Mutational series of a minibinder against a bacterial stress-response A/B barrel protein

The target was a bacterial stress-response A/B barrel domain-containing protein.

Target sequence: MIKHIVLFKLADEAEGNSKTTNAAIIRQRLESLKELIPEIRKMEVLINHADAPAGNYDIMLDSEFCNLEDLEVYISHPEHQKVAAFIGKVRSERAAIDYEF

Starting binder sequence: SDEFMEEVLSAASEADRAEFLRMKASIRDTMARIRRAERTDPALAKRLQRELFSKADDVFDFLDSTPAISALKYPMATLLKDFFRV

Structure prediction before any mutation:
């Protein structure tokens, strides 16, 4: 199994929305991909606690795939690309780790 | 593949073919500019990446609204995959 973990920092305002609104949009769109892309074994989006330090990342994607080949199918999927385009317009930072478990 | 893309486009209307080819050429130009800037001008590369995200939205919206060529979204996603990771 492959774990794909991604962290984003979001702009305070982007695409006509607050950071809080954009985080909710990202969660909805990412979690909806599980119904469209069968290679996604787990997709969960977690939001930094409102009382956590402001320097923390704002949102985490916690996802699982059978192998790196299935992860690549996800990355190259048109529905993923649409969500990635939106995230790319509202994020300021990205960090990621892929590991076998 | 390039062959699949050409086949779909050869059956499309002239207007849809022309619009898609303009969007693809603009995307490819922006991708090339990012590749050239990545090591020498990271700030420019970052700005160009944001432009690429907007152009990708436009082409996918166009293809989703154009049933005769909507299958082109798959080769377009393959073309873009190295620039779009979440």
């Amino acid at each position: 199994m492959i774990k794909h973990i991604v962290l984003f920092k979001l702009a305070d305002e982007a695409e006509g929305n607050s950071k809080t609104t954009n985080a909710a949009i990202i969660r909805q769109r990412l979690e909806s991909l599980k119904e469209l892309i069968p290679e996604i074994r787990k997709m969960e989006v977690l939001i930094n606690h409102a009382d956590a330090p402001a320097g923390n990342y704002d949102i985490m994607l916690d996802s699982e795939f059978c192998n790196l080949e299935d992860l690549e199918v996800y990355i190259s999927h048109p529905e993923h690309q649409k969500v990635a385009a939106f995230i790319g317009k509202v994020r300021s930072e990205r960090a990621a780790i892929d590991y076998e478990f | 593949s390039d062959e699949f893309m050409e086949e779909v486009l050869s059956a499309a209307s002239e207007a849809d073919r022309a619009e898609f080819l303009r969007m693809k050429a603009s995307i490819r130009d922006t991708m090339a500019r990012i590749r050239r800037a990545e090591r020498t001008d990271p700030a420019l590369a970052k700005r160009l990446q944001r432009e690429l995200f907007s152009k990708a939205d436009d082409v996918f919206d166009f293809l989703d609204s154009t049933p005769a060529i909507s299958a082109l979204k798959y080769p377009m996603a393959t073309l873009l995959k190295d620039f779009f990771r979440v």

All structures, and all judgments of whether a mutation strengthened, weakened or preserved binding, were computed rather than measured.

1. Mutation of binder Val86 to Tyr was predicted to leave binding unchanged from the starting design, the initial template. This C-terminal valine lay against target Phe8, His80, Ala84 and Ile87. Tyrosine reached target Val6 and Arg94 and hydrogen-bonded to the backbone of Ala84 and Gly88, but gave up the His80 packing and a backbone hydrogen bond to His4. Gains and losses may have cancelled, and valine was kept.

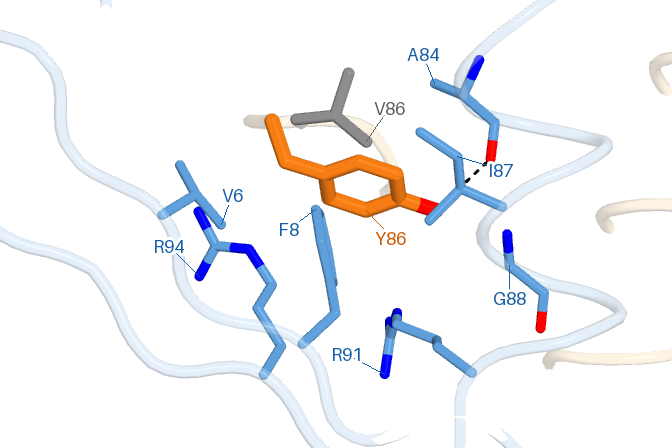
Binder Val86 (gray) to Tyr (orange), with target residues including Val6, Phe8, Ala84, Ile87 and Arg94 in blue. Throughout, dashed lines are the polar contacts of just the one model drawn; a bond that most other predictions lack is treated as absent in the text.

2. For Lys73 to Ile, predicted affinity stayed at about the template's level. Both side chains rested on target Pro78 from binder helix 4, suggesting that either aliphatic chain could supply this contact. The mutation was not retained.

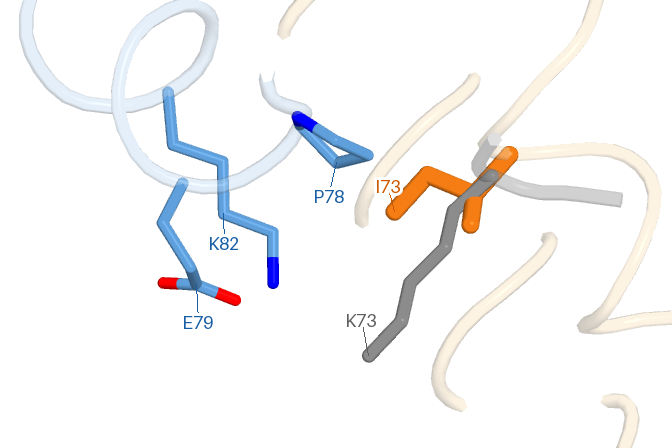
Binder Lys73 to Ile, with target Pro78, Glu79 and Lys82.

3. The Lys46 to Ile mutant was expected to bind about as tightly as the template. The lysine, in helix 3, only grazed target Ser92 and Glu93, so there was probably little to lose when isoleucine made no lasting contact. The template was unchanged.

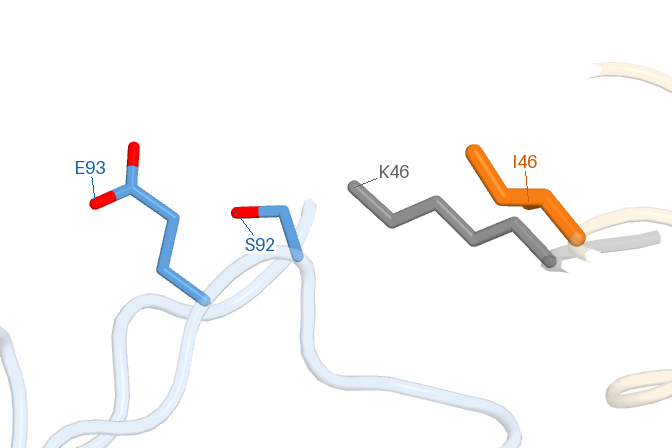
Binder Lys46 to Ile, with target Ser92 and Glu93.

4. Modelled with the target, the Lys73 to Tyr mutant appeared to be a weaker binder and was set aside. The ring kept the contact with target Pro78 and added Lys82, while binder Phe53 lost its packing against target Lys89 and binder Ala77 its backbone hydrogen bond to target Gln81. Both losses had also accompanied the neutral isoleucine mutation at this position, so they did not explain the decline.

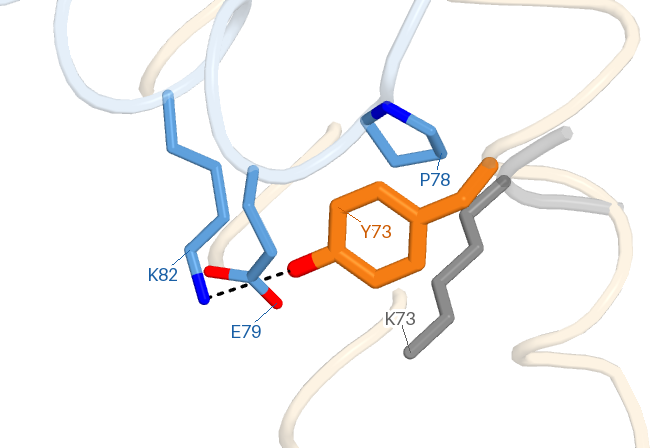
Binder Lys73 to Tyr, with target Pro78, Glu79 and Lys82.

5. Carrying Phe53 to Asp, Asp64 to Ala and Lys81 to Ile, the binder was predicted to be far weaker than the template, which was kept. In helix 3, Phe53 had covered target Ala85, Gly88 and Lys89, and Asp64 had paired with target Lys82. In helix 4, Lys81 had paired with target Glu72. The mutant could not be placed reliably on the target. Removing an aromatic contact and two salt bridges was a plausible cause, although their effects could not be separated.

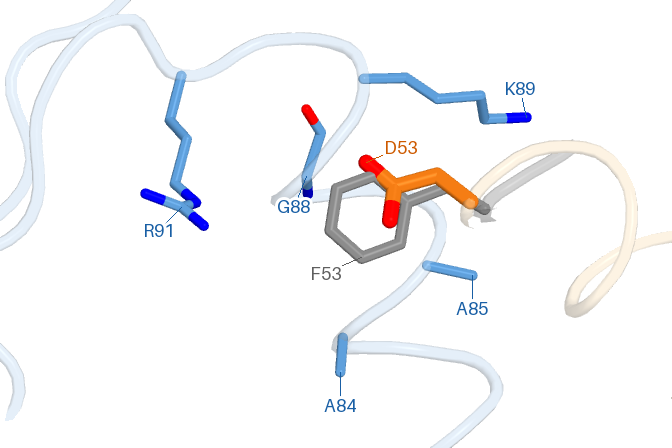
Binder Phe53 to Asp, with the mutant overlaid on the template's pose beside target Ala84, Ala85, Gly88, Lys89 and Arg91.

6. Mutation of Glu7 to Arg produced no appreciable change in computed binding and was not retained. Neither residue at this helix 1 position made a stable contact with the target, which probably explained the tolerance of a reversed charge.

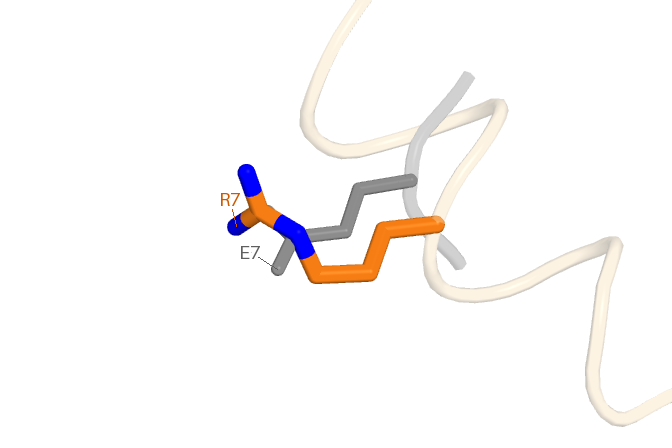
Binder Glu7 to Arg, with no target residue near enough to be drawn.

7. For Phe84 to Met, predicted affinity improved, and the mutant became the template. Both residues, in the binder's C-terminal loop, lay against target Gln81, Ala84 and Ala85. Flexible methionine may have fitted this helical surface better than a rigid ring, but the contacts alone did not show why.

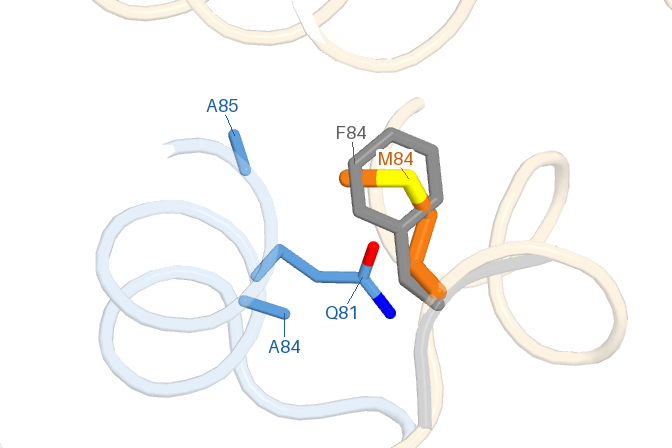
Binder Phe84 to Met, with target Gln81, Ala84 and Ala85.

8. The Phe53 to Trp mutant was expected to bind more weakly than the template. Tryptophan preserved the contacts with target Ala85 and Gly88 and added Arg91, so lost contacts were not the evident cause. The larger indole may have sat less well against the helix at these small residues. Phenylalanine was kept.

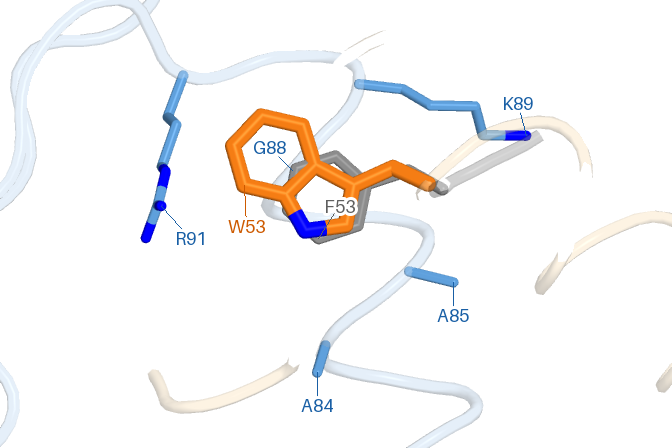
Binder Phe53 to Trp, with target Ala84, Ala85, Gly88, Lys89 and Arg91.

9. In the modelled complex, the Asp57 to Ser mutant appeared to be a stronger binder, and it became the template. The aspartate, in helix 3, had packed against target Lys89 and formed a salt bridge with it, whereas serine made a hydrogen bond. A small neutral group may have engaged the lysine at a lower cost in shedding water.

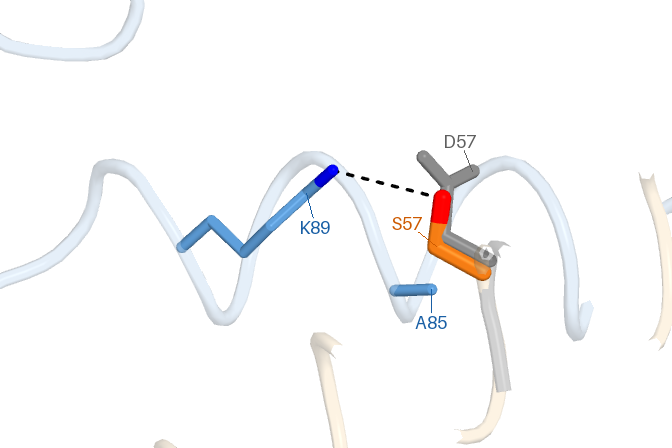
Binder Asp57 to Ser, with target Ala85 and Lys89.

10. Carrying Lys73 to Glu, the binder was predicted to be stronger than the template, and the mutation was adopted. The lysine had placed a positive charge near target Lys82. Glutamate formed a salt bridge there and kept the Pro78 contact, although it lay near the negative target Glu79. Since isoleucine and tyrosine had not helped earlier, the new charge pair probably mattered more than simply removing the lysine.

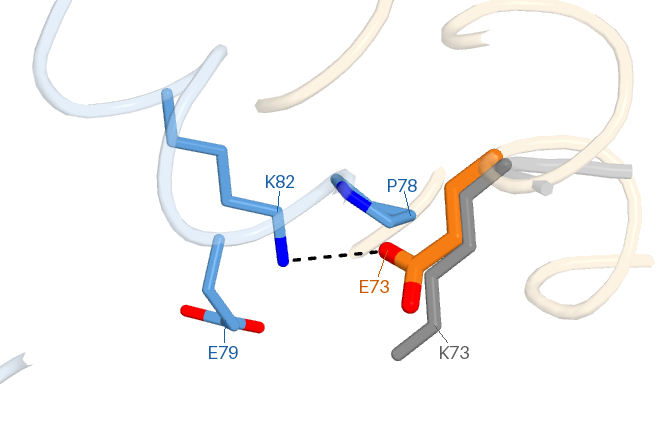
Binder Lys73 to Glu, with target Pro78, Glu79 and Lys82.

11. Mutation of Ala77 to Leu resulted in a large predicted loss of binding and was discarded. The alanine, in helix 4, had nestled against target Pro78 and Gln81, with a backbone hydrogen bond to the latter. No dependable binding arrangement emerged for the mutant, possibly because this close approach left no room for leucine.

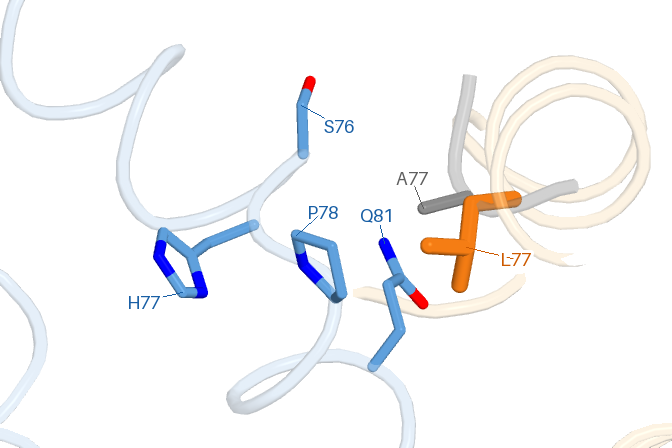
Binder Ala77 to Leu, with target Ser76, His77, Pro78 and Gln81.

12. For Ser57 to Asp, Asp64 to Glu and Met84 to Phe together, predicted affinity fell far below that of the template, which was kept. Asp57 regained its salt bridge with target Lys89. Glu64 still paired with target Lys82 but approached the like-charged Glu79, and Phe84 contacted target Gln81 without covering Ala84 and Ala85. Reversing two favorable mutations probably contributed, while the effect of Glu64 was not isolated.

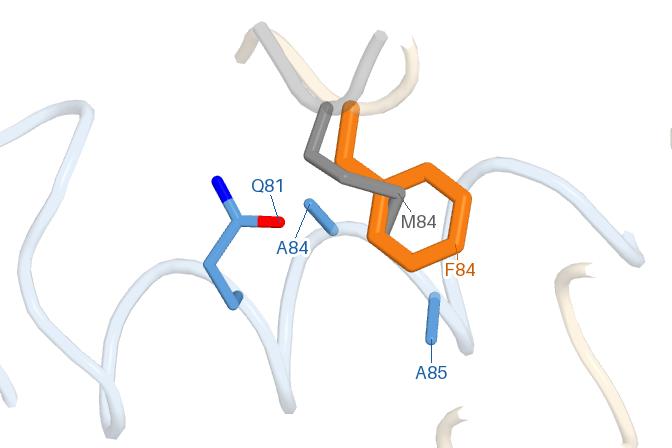
Binder Met84 to Phe, with target Gln81, Ala84 and Ala85.

13. The Thr78 to Glu mutant was expected to bind about as well as the template and was not retained. The threonine, in helix 4, had no persistent target contact, and glutamate only brushed target Ser76, consistent with a peripheral position.

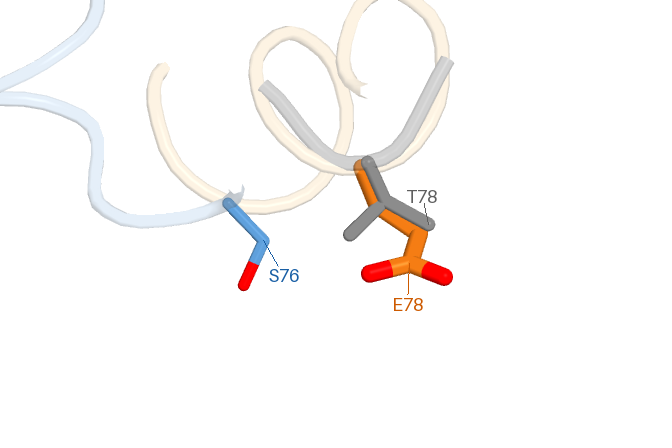
Binder Thr78 to Glu, with target Ser76.

14. When modelled, the mutant combining Lys46 to Arg, Met84 to Tyr and Arg85 to Met appeared to be a weaker binder and was set aside. In this template, Lys46 hydrogen-bonded to the backbone of target Ser92 and paired with Glu93; arginine did neither. Tyr84 kept methionine's packing partners. Next to it in the loop, Met85 lay against target Arg94 but lacked arginine's salt bridge to Glu72 and contact with Ile75. The lost charge pairs may have mattered, but no single mutation could be blamed.

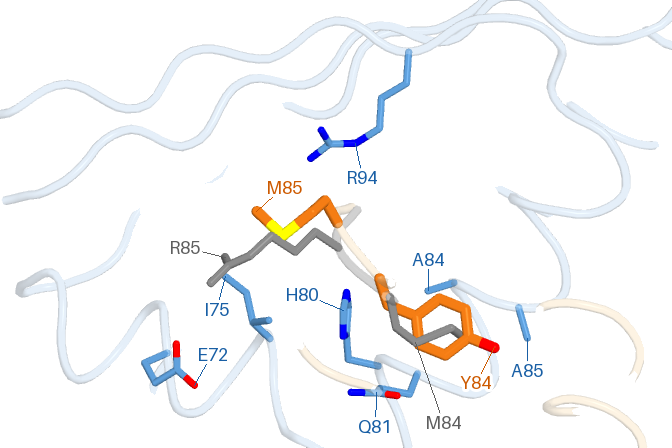
Binder Met84 to Tyr and Arg85 to Met, with target residues including Glu72, Ile75, Gln81, Ala84, Ala85 and Arg94.

15. Carrying Phe53 to Leu, the binder was predicted to be far weaker than the template. Phenylalanine had spanned target Ala85, Gly88 and Arg91, whereas leucine touched only Gly88, and binder Lys46 lost its salt bridge to target Glu93. A flat ring probably covered the backbone exposed at glycine better than a smaller, branched chain. Phenylalanine was kept.

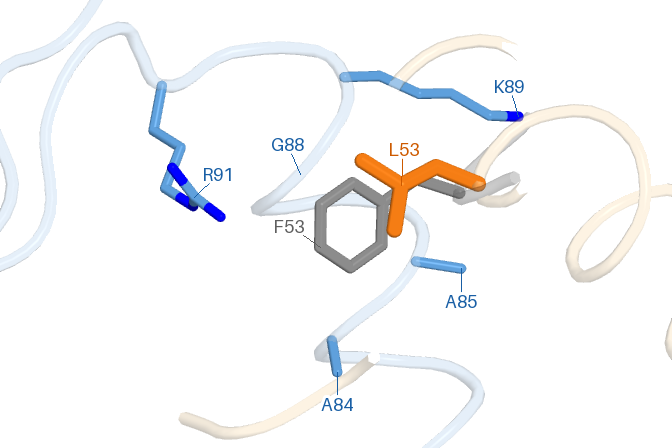
Binder Phe53 to Leu, with target Ala84, Ala85, Gly88, Lys89 and Arg91.

16. Introducing Lys24 to Glu, Arg50 to Lys and Phe60 to Tyr improved computed binding, and all three entered the template. Position 24, in helix 2, had no stable target contact before or after. In helix 3, Lys50 replaced arginine's glancing contacts with hydrogen bonds to the backbone of target Gly88 and Arg91. Tyr60 kept the ring against target Gln81 and Lys82 and added a hydrogen bond to Gln81. Either helix 3 mutation could have contributed, but neither was tested alone.

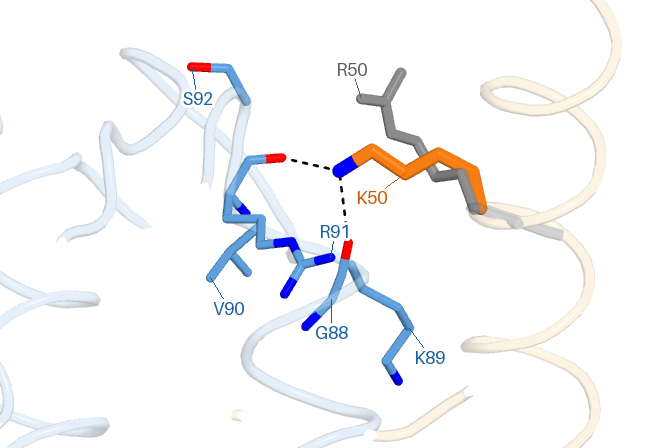
Binder Arg50 to Lys, with target Gly88, Lys89, Val90, Arg91 and Ser92.

17. For Phe53 to Leu in the new template, predicted affinity again dropped sharply, and the mutation was discarded. Leucine kept only target Gly88, and binder Lys46 lost its interactions with target Ser92 and Glu93. The newly adopted mutations evidently did not compensate for the missing ring.

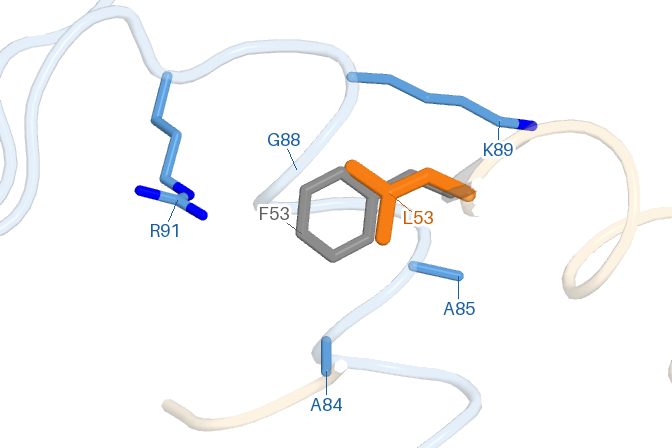
Binder Phe53 to Leu, beside target Ala84, Ala85, Gly88, Lys89 and Arg91.

18. The Arg85 to Tyr mutant was expected to bind about as tightly as the template. Tyrosine stayed against target Ile75, lost the salt bridge to Glu72 and shifted a backbone hydrogen bond from target Arg94 to Arg91. The salt bridge therefore seemed dispensable, at least when the Ile75 contact survived. Arginine was kept.

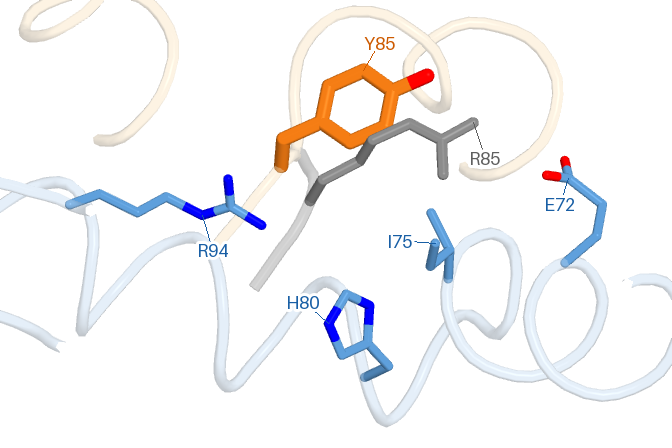
Binder Arg85 to Tyr, with target Glu72, Ile75, His80 and Arg94.

The best design was mutant 16, which was predicted to bind far better than the starting design, with a confidently modelled interface. It carried Lys24 to Glu, Arg50 to Lys, Asp57 to Ser, Phe60 to Tyr, Lys73 to Glu and Phe84 to Met.

Final binder sequence: SDEFMEEVLSAASEADRAEFLRMEASIRDTMARIRRAERTDPALAKRLQKELFSKASDVYDFLDSTPAISALEYPMATLLKDFMRV

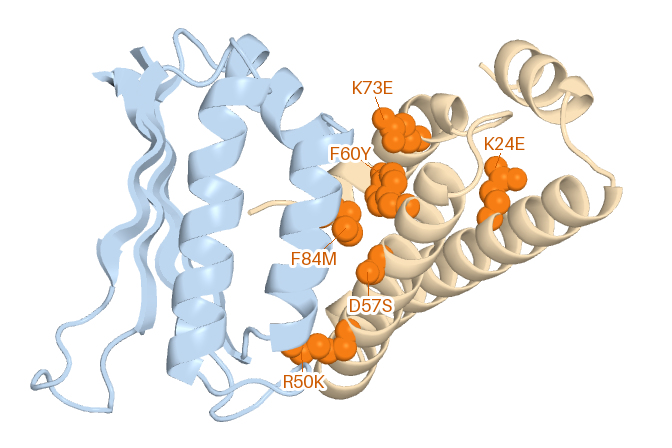
The final complex, with the target in pale blue, the binder in pale orange and side chains that differ from the start as orange spheres.

Overall, the predictions favored a binder that fitted closely along the target helix from Pro78 to Val90. The clearest preferences were for phenylalanine at binder position 53, over target Ala85, Gly88 and Arg91, and a small alanine at 77, against target Pro78. Methionine was preferred to phenylalanine at 84. Binder Tyr74 on target Pro78 and binder Val86 near target Phe8 and Ile87 added further packing, and position 86 also accepted tyrosine.

Around this core, the predictions favored serine at binder position 57, facing target Lys89, and glutamate at 73, which joined binder Asp64 in pairing with target Lys82. Binder Lys50 and Tyr60 supplied hydrogen bonds but were supported only as a group with Glu24, while Lys46 reached target Ser92 and Glu93. Position 85 accepted arginine or tyrosine against target Ile75, and the mutations at 7 and 78 made little difference. The predictions argued against leucine or tryptophan at 53, leucine at 77, tyrosine at 73, and combinations that removed several packing and charge contacts at once.